An antibody Fv against a Rhodothermales HMA domain-containing protein

The surface covered by the binder, an antibody Fv, ran across the strands of an HMA domain-containing protein from Rhodothermales and onto the adjoining loops, mixing acidic side chains with small hydrophobic patches. All structures and effects described here were computed, and none was confirmed by experiment. Residues are numbered sequentially along each chain, not by an antibody scheme.

Target sequence: MDTQTPDTLRFGIEGMTCGGCVASATRALERTPGVTVEQLTLDGPAIVRLADGADQNTVRGAVEGAGFQAVFDAE

Starting design: VH: EVQLVESGGGLVQPGRSLKLSCLASGSTSRIGSMKWIRQAPGKGLEWVASINSDGSKTYYADTVKGRFTISRDNARNTLYLQMTSLRSEDTALYYCAAKVFSRFEGSKEFWGPGTVVTVSS VL: EIVLTQSPTTMAASPGEKVTLNCLASSSVDIITWYQQKSGASPKLWIYGTSNLASGVPNRFSGSGSGTSYSLAISSMEAEDVATYYCLHIGQNNQQTFGAGTKLELK

Structure prediction before any mutation:
């Protein structure tokens, strides 16, 4: 059974339909305590580092607050 | 691993309708957005339509807008393309593609073998 | 609307040669996606985010570019690299535009 490292989360973002959407999602995630963006592209996975008690729900909240949808692997 | 199999293609006259299906099997709980891409004989790839993971957002190429409807039934793991007012220019092999997420690997993209639609009088 | 112009239309390379395939956008874009399609097969995601190799893609492949000019390179051509390569842009309102493709052949 493969597990994600405790401080990295890989997920998808849907609804990014404009040229500035990657920047908007990145800003929303970077403003979120305990969340650092490692990778975010329209055509690939989003990758963030988590610290200070941030978790999947924290990331979902940031992404949805920016107007997009976060999609996670089912646990 | 996800396998995609398209069906519903065939020979139809211009102006008629056809509904394509794409059945997903395997690790289907990880399927995110899905799309239809077509390829006319001897030609390149053309995006047709996309749909997000819960089906709430749909997007269409200008060439099919108003004539085609993409939808999905997640309980049946099936993607659909309802095509109406078909034209000879719609003749192509229609591929279904799905983005699949893993928290360990990020995302992968799977494609079916396609289903042939021929619009000819 | 963004138009992607791929050049050359067809290219032949000998084993071991460096190959560069070009994708020119009609106006500035942030990223380009690349697909590989072998004859008789479905396309495969090859490069995403301009420069990230998809899973299973050999390290001899690379992607680069910015603004309007993007490329896919193969540092040393192999027989298995024979395919047609398409660039793709995903733009406003999820509009997706493919280039016409470059057919890469073995010389």
């Amino acid at each position: 059974m493969d597990t994600q490292t405790p401080d990295t989360l890989r997920f998808g973002i849907e609804g990014m339909t404009c040229g500035g959407c990657v920047a908007s999602a990145t800003r929303a995630l970077e403003r979120t305590p305990g969340v650092t963006v490692e990778q975010l592209t329209l055509d690939g996975p989003a990758i963030v580092r988590l610290a200070d008690g941030a978790d999947q729900n924290t990331v979902r909240g940031a992404v949805e607050g920016a107007g997009f949808q976060a999609v996670f692997d089912a646990e | 691993e996800v396998q995609l199999v398209e069906s519903g293609g065939g020979l139809v006259q211009p102006g008629r309708s056809l509904k394509l299906s794409c059945l997903a099997s395997g690790s289907t709980s990880r399927i995110g957005s899905m799309k239809w891409i077509r390829q006319a004989p001897g030609k390149g790839l053309e995006w047709v339509a996309s749909i997000n993971s819960d089906g709430s957002k749909t997007y269409y190429a200008d060439t099919v807008k108003g004539r085609f409807t993409i939808s999905r039934d997640n309980a049946r793991n099936t993607l659909y393309l309802q095509m109406t007012s078909l034209r000879s220019e719609d003749t192509a092999l229609y591929y279904c593609a799905a983005k699949v997420f893993s928290r360990f690997e990020g995302s992968k993209e799977f494609w079916g073998p396609g289903t042939v639609v021929t619009v000819s009088s | 609307e963004i138009v992607l112009t791929q050049s050359p239309t067809t290219m032949a390379a000998s084993p071991g040669e460096k190959v560069t395939l070009n994708c020119l956008a009609s106006s500035s874009v942030d990223i380009i996606t690349w697909y590989q399609q072998k004859s008789g097969a479905s396309p495969k995601l090859w490069i995403y985010g301009t420069s990230n190799l998809a899973s299973g893609v050999p390290n001899r492949f690379s992607g680069s570019g910015s603004g309007t000019s993007y490329s896919l390179a193969i540092s040393s051509m192999e027989a298995e690299d024979v395919a047609t390569y398409y660039c793709l842009h995903i733009g406003q309102n999820n509009q997706q535009t493919f280039g016409a493709g470059t057919k890469l052949e073995l010389k």

At the start, the heavy chain reached target Glu14, Gln69 and Asp73 and laid Phe101 against target Phe11 and Gly12, while the light chain gathered around target Asp43. Each variant was compared with its parent, the best design up to that point.

Light G49A + Q92E altered a glycine whose backbone hydrogen-bonded to target Asp43 and a glutamine resting on target Cys18. With these substitutions, predicted binding weakened, and the parent was kept. The variant could not be placed reliably, leaving the cause unresolved.

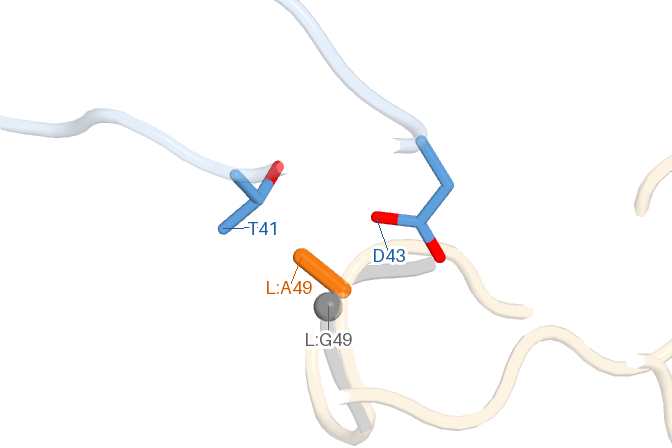
Light G49A near target Thr41 and Asp43, with the old side chain gray, the new one orange and target residues blue, as in all close-ups. In every panel, a dashed line is a polar contact in that particular model; the text counts only contacts that most of the models share.

Heavy R103S + F104Y changed CDR-H3, where the arginine touched target Gln4 and Asp73 and formed a salt bridge with Glu75, and the phenylalanine lay against target Asp2. As for this pair, the binder ended up binding better in the prediction and became the parent. The pose shifted: both new residues met target Arg10, Ser103 hydrogen-bonded to target Asp73, and heavy Lys99 and Ser107 gained contacts with target Asp43 as light Ile31 and Thr33 lost theirs. The benefit may have come from this rearrangement as a whole.

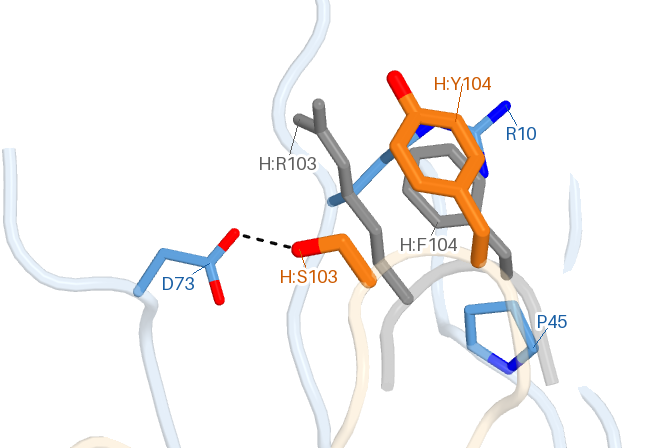
Heavy R103S + F104Y with target Arg10, Pro45 and Asp73.

Heavy S103G + S107L replaced the serine touching target Arg10 and Asp73 and the serine paired backbone to backbone with target Asp43. Checked in silico, it looked like a large downgrade and was dropped. No dependable pose emerged, though added flexibility or bulk could have unsettled CDR-H3.

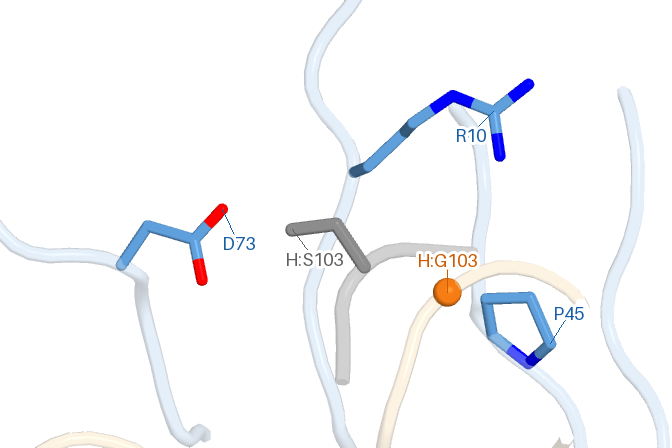
Heavy S103G with target Arg10, Pro45 and Asp73.

Heavy S29G + S103R changed a CDR-H1 serine with no lasting contact and restored arginine in place of the serine by target Arg10 and Asp73. Computationally, this binder compared favorably with the parent and replaced it. The pose moved again, with Gly29 grazing target Asp73, Arg103 regaining its salt bridge to target Glu75, and light Thr33 its hydrogen bond to target Asp43. Ser103 was therefore apparently unnecessary for improving on the start.

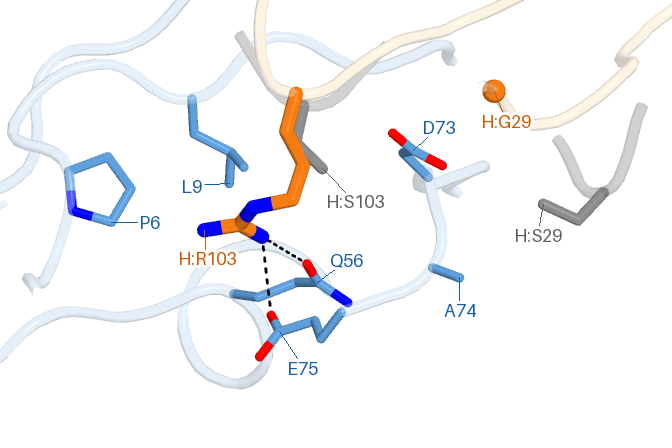
Heavy S29G + S103R with target residues including Asp73, Ala74 and Glu75.

Heavy G29F + R30S replaced that glycine beside target Asp73 and an arginine that lay across target Val71 and Phe72, bonding to the latter's backbone. There was reason to expect weaker binding from this variant, so the parent stayed. Phe29 only brushed target Asp73, while Ser30 bonded to the target backbone at Phe72 and Ala74 but no longer covered Val71 and Phe72. That packing may have been worth more than the new bond.

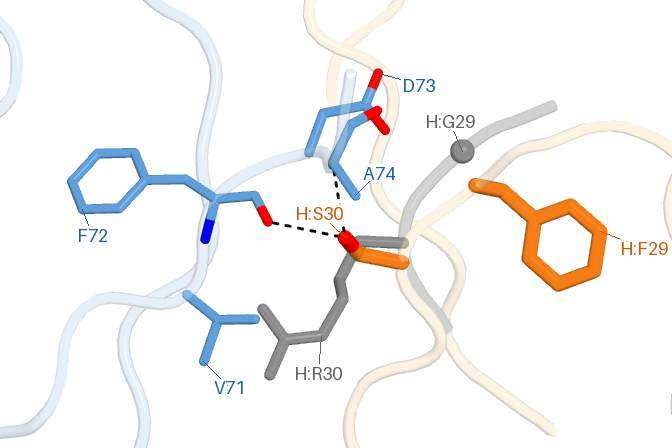
Heavy G29F + R30S with target Val71, Phe72, Asp73 and Ala74.

Light Y48W exchanged a framework tyrosine that hydrogen-bonded to target Gln39 and lay over Asp43, Gly44 and Pro45. With the parent as the baseline, it lowered predicted affinity and was set aside. Tryptophan kept contact with target Gly44 and Pro45 but lost Gln39 and Asp43, suggesting that a smaller ring tipped with a hydroxyl fitted this loop better.

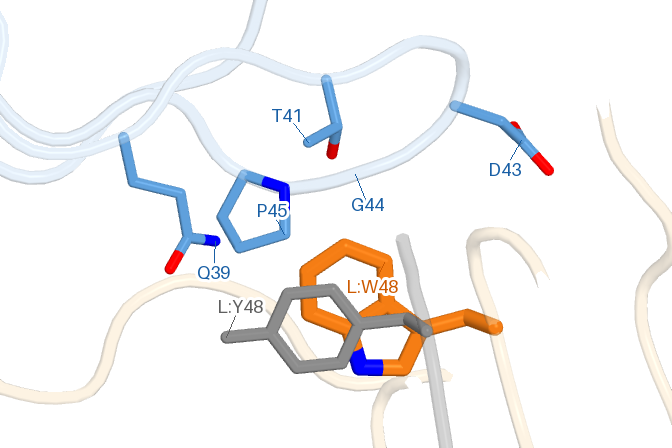
Light Y48W with target Gln39, Asp43, Gly44 and Pro45.

Heavy S53N + light N93K changed a CDR-H2 serine that held target Glu14 through backbone and hydroxyl, and a CDR-L3 asparagine just reaching target Thr17. With this pair, modelled binding weakened sharply, and the parent remained. No credible pose was found, so disruption of the bonds to target Glu14 was only a possible cause.

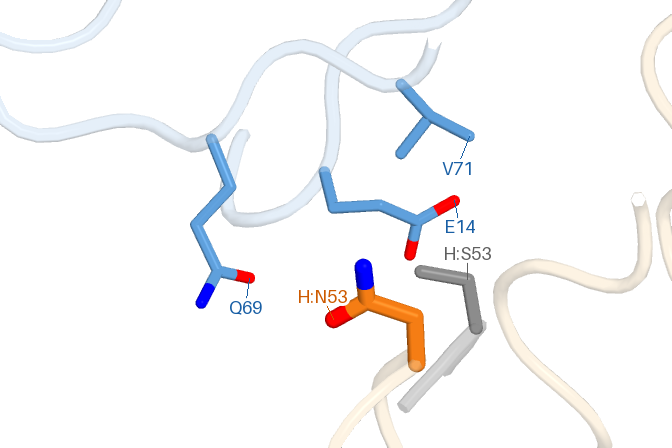
Heavy S53N with target Glu14, Gln69 and Val71.

Heavy G29K + G106Y added side chains to glycines that skimmed target Asp73 and Arg10, respectively. As for this variant, its predicted binding ended up far worse, and it was discarded. Lys29 found no stable partner and Tyr106 hardly met target Arg10, while contacts with target Val71, Phe11 and Leu42 were lost elsewhere. One or both glycines may have allowed a loop shape that supported this packing.

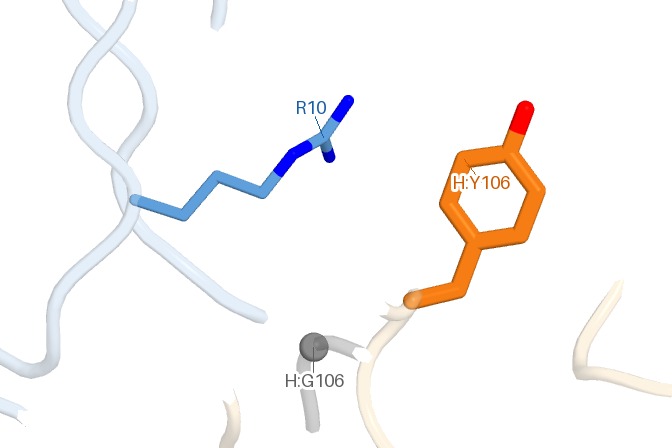
Heavy G106Y with target Arg10.

Heavy N52Y + S53Y replaced an asparagine at the fringe of target Glu14 and Gln69 and the serine bonded to Glu14. In silico, this looked like a severe downgrade and was not retained. Tyr52 grazed target Gln69, and Tyr53 leaned on target Gln69 and Val71 without bonding to Glu14. Aromatic packing was probably a poor trade for hydrogen bonds to a carboxylate.

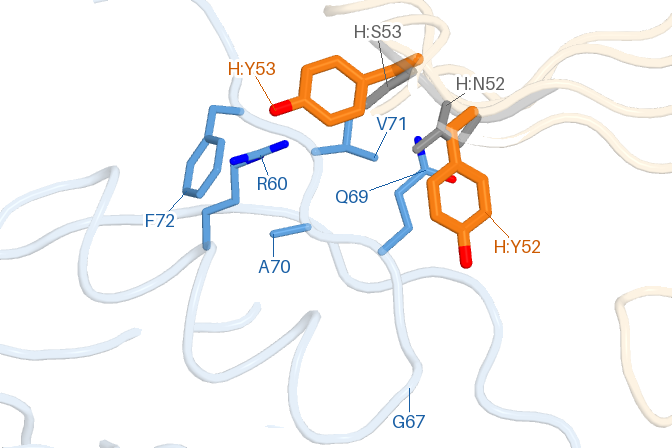
Heavy N52Y + S53Y with target residues including Gln69 and Val71.

Heavy E105W replaced a CDR-H3 glutamate in marginal contact with target Arg10. Computationally, the variant bound more favorably than the parent and succeeded it. Trp105 also scarcely touched target Arg10, but the backbone of heavy Arg103 gained a hydrogen bond to it. The benefit was plausibly indirect, through loop shape or removal of negative charge near an acidic target.

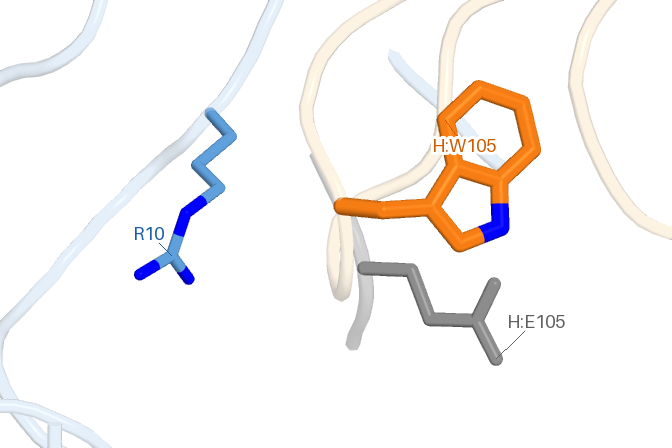
Heavy E105W with target Arg10.

Heavy R30Y + light T33Y changed the arginine spanning target Val71 to Asp73 and the CDR-L1 threonine bonded to target Asp43. The prediction gave reason to expect much weaker binding, and the parent stood. Heavy Tyr30 lacked the bond to target Phe72, and light Tyr33 left Asp43 to graze target Met16 and Thr17. Light Tyr48 also lost its bond to target Gln39, so forfeited hydrogen bonds likely contributed.

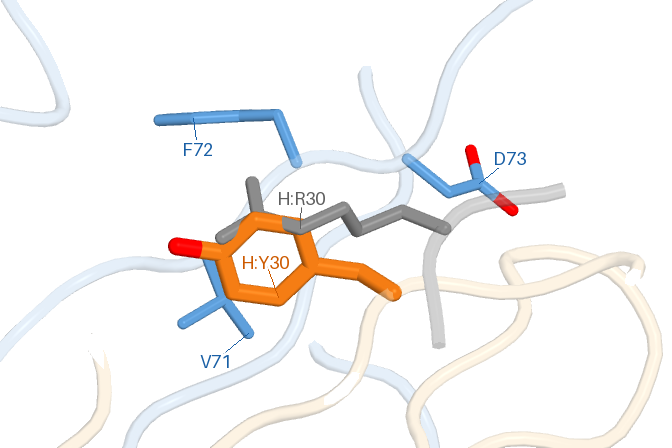
Heavy R30Y with target Val71, Phe72 and Asp73.

Heavy S33M + light N94A altered a serine whose backbone bonded to target Glu14 and an asparagine brushing target Thr17. Against the parent as baseline, the pair raised predicted affinity and was carried forward. Both positions kept their contacts, and light Gln92 settled back onto target Cys18. So small a change did not clearly explain the gain.

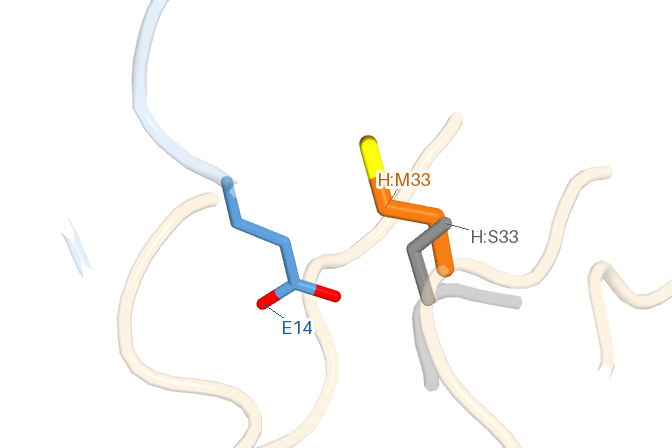
Heavy S33M with target Glu14.

Heavy Y104N + light Y48F replaced one tyrosine just touching target Arg10 and another that bonded to target Gln39 and covered Asp43 to Pro45. With these substitutions, computed binding fell steeply, and neither was kept. Heavy Asn104 stayed peripheral, while light Phe48 preserved the packing but had no hydroxyl for the bond. That loss echoed light Y48W, although the heavy substitution could also have been responsible.

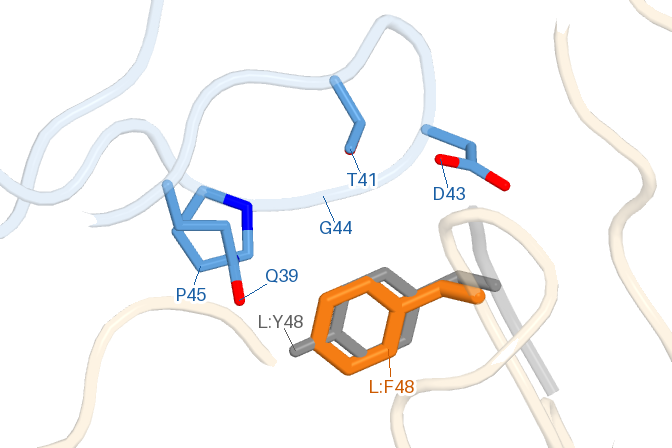
Light Y48F with target Gln39, Asp43, Gly44 and Pro45.

Heavy R103L replaced an arginine whose backbone bonded to target Arg10 and Asp73. As for this substitution, the binder ended up far weaker in the model, leaving the parent in place. Leu103 retained target Asp73 but lost Arg10, and light Gln92 left target Cys18. Arginine's charge may have suited the acidic surroundings, although the parent showed no salt bridge there and serine had been tolerated earlier.

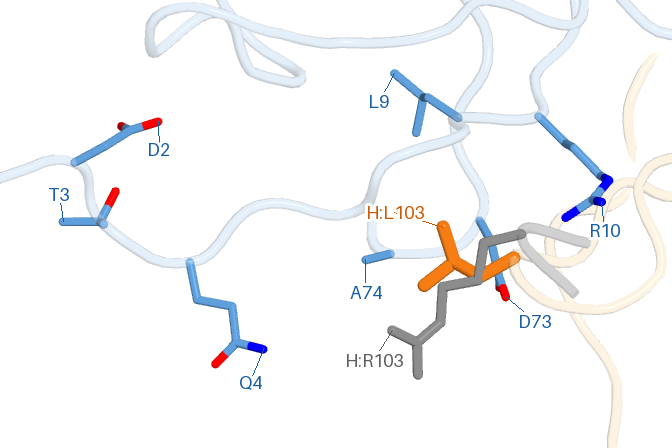
Heavy R103L with target residues including Asp2, Arg10 and Asp73.

Heavy N52H + light T33Y changed the asparagine bordering target Glu14 and Gln69 and the threonine bonded to target Asp43. Checked computationally, it looked like a major downgrade and was dropped. Heavy His52 rested on target Glu14 and light Tyr33 on Asp43, but neither light position 33 nor Gly49 still hydrogen-bonded to that aspartate. The ring may have crowded this polar site.

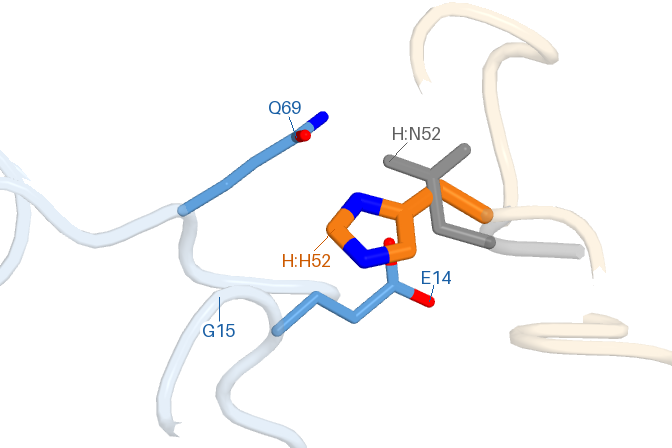
Heavy N52H with target Glu14, Gly15 and Gln69.

Heavy R30L + Y104W replaced the arginine on target Val71 and Phe72 and the tyrosine skimming target Arg10. Computationally, the variant compared very unfavorably with the parent, which was retained. Trp104 remained marginal, and Leu30 kept the packing but could not bond to the backbone of target Phe72, suggesting that packing alone was insufficient there.

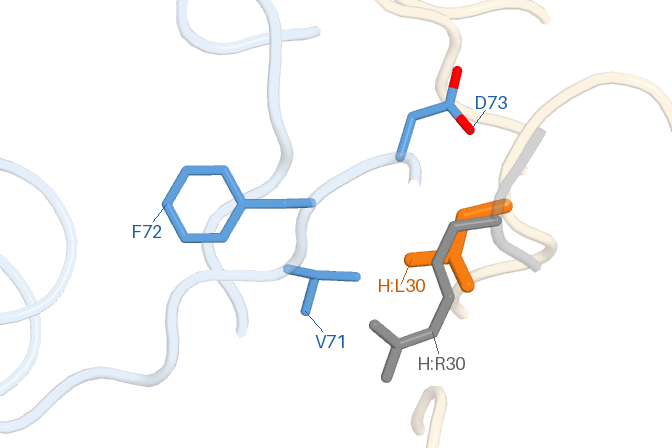
Heavy R30L with target Val71, Phe72 and Asp73.

Heavy N52P + S102T changed the asparagine near target Glu14 and Gln69 and a serine faintly touching target Arg10 and Asp73. There was reason to expect far weaker binding, and the parent was unchanged. Proline might have distorted CDR-H2, but no trustworthy pose was available to show this.

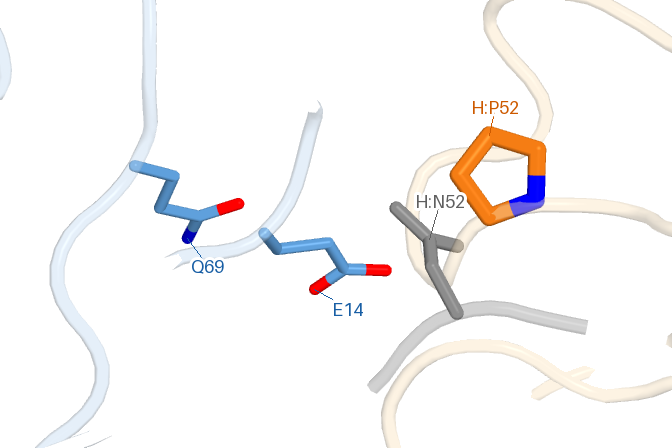
Heavy N52P with target Glu14 and Gln69.

The best design carried heavy S29G + S33M + F104Y + E105W and light N94A. Its interface was modelled with confidence, and it was predicted to bind far better than the start.

Final design: VH: EVQLVESGGGLVQPGRSLKLSCLASGSTGRIGMMKWIRQAPGKGLEWVASINSDGSKTYYADTVKGRFTISRDNARNTLYLQMTSLRSEDTALYYCAAKVFSRYWGSKEFWGPGTVVTVSS VL: EIVLTQSPTTMAASPGEKVTLNCLASSSVDIITWYQQKSGASPKLWIYGTSNLASGVPNRFSGSGSGTSYSLAISSMEAEDVATYYCLHIGQNAQQTFGAGTKLELK

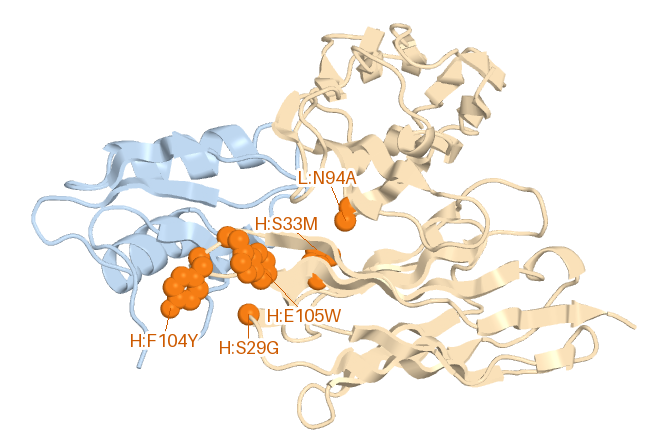
The final complex, with the target pale blue, the binder pale orange and side chains that differ from the start as orange spheres.

Taken together, the predictions favored compact hydrogen-bonding groups around the target's carboxylates: heavy Ser53 and the backbone of heavy Met33 at Glu14, and light Thr33 and the backbone of light Gly49 at Asp43. They also favored side chains that both packed and bonded, namely heavy Arg30 at target Val71 and Phe72, and light Tyr48 at target Gln39 and the Asp43 loop. Arginine was preferred to leucine at heavy 103, and tryptophan to glutamate at heavy 105. Heavy Phe101 covered target Phe11, Gly12 and Val71, and heavy Lys99 bonded to the backbone of target Asp43, though neither was varied.

The retained substitutions lay at the edge of the interface or where only backbone made the contact. The predictions argued against bulky rings at the small polar positions, loss of the hydrogen-bonding tips at heavy 30 and light 48, and large side chains on the heavy loop glycines, although most of this evidence came from paired substitutions whose effects could not be separated.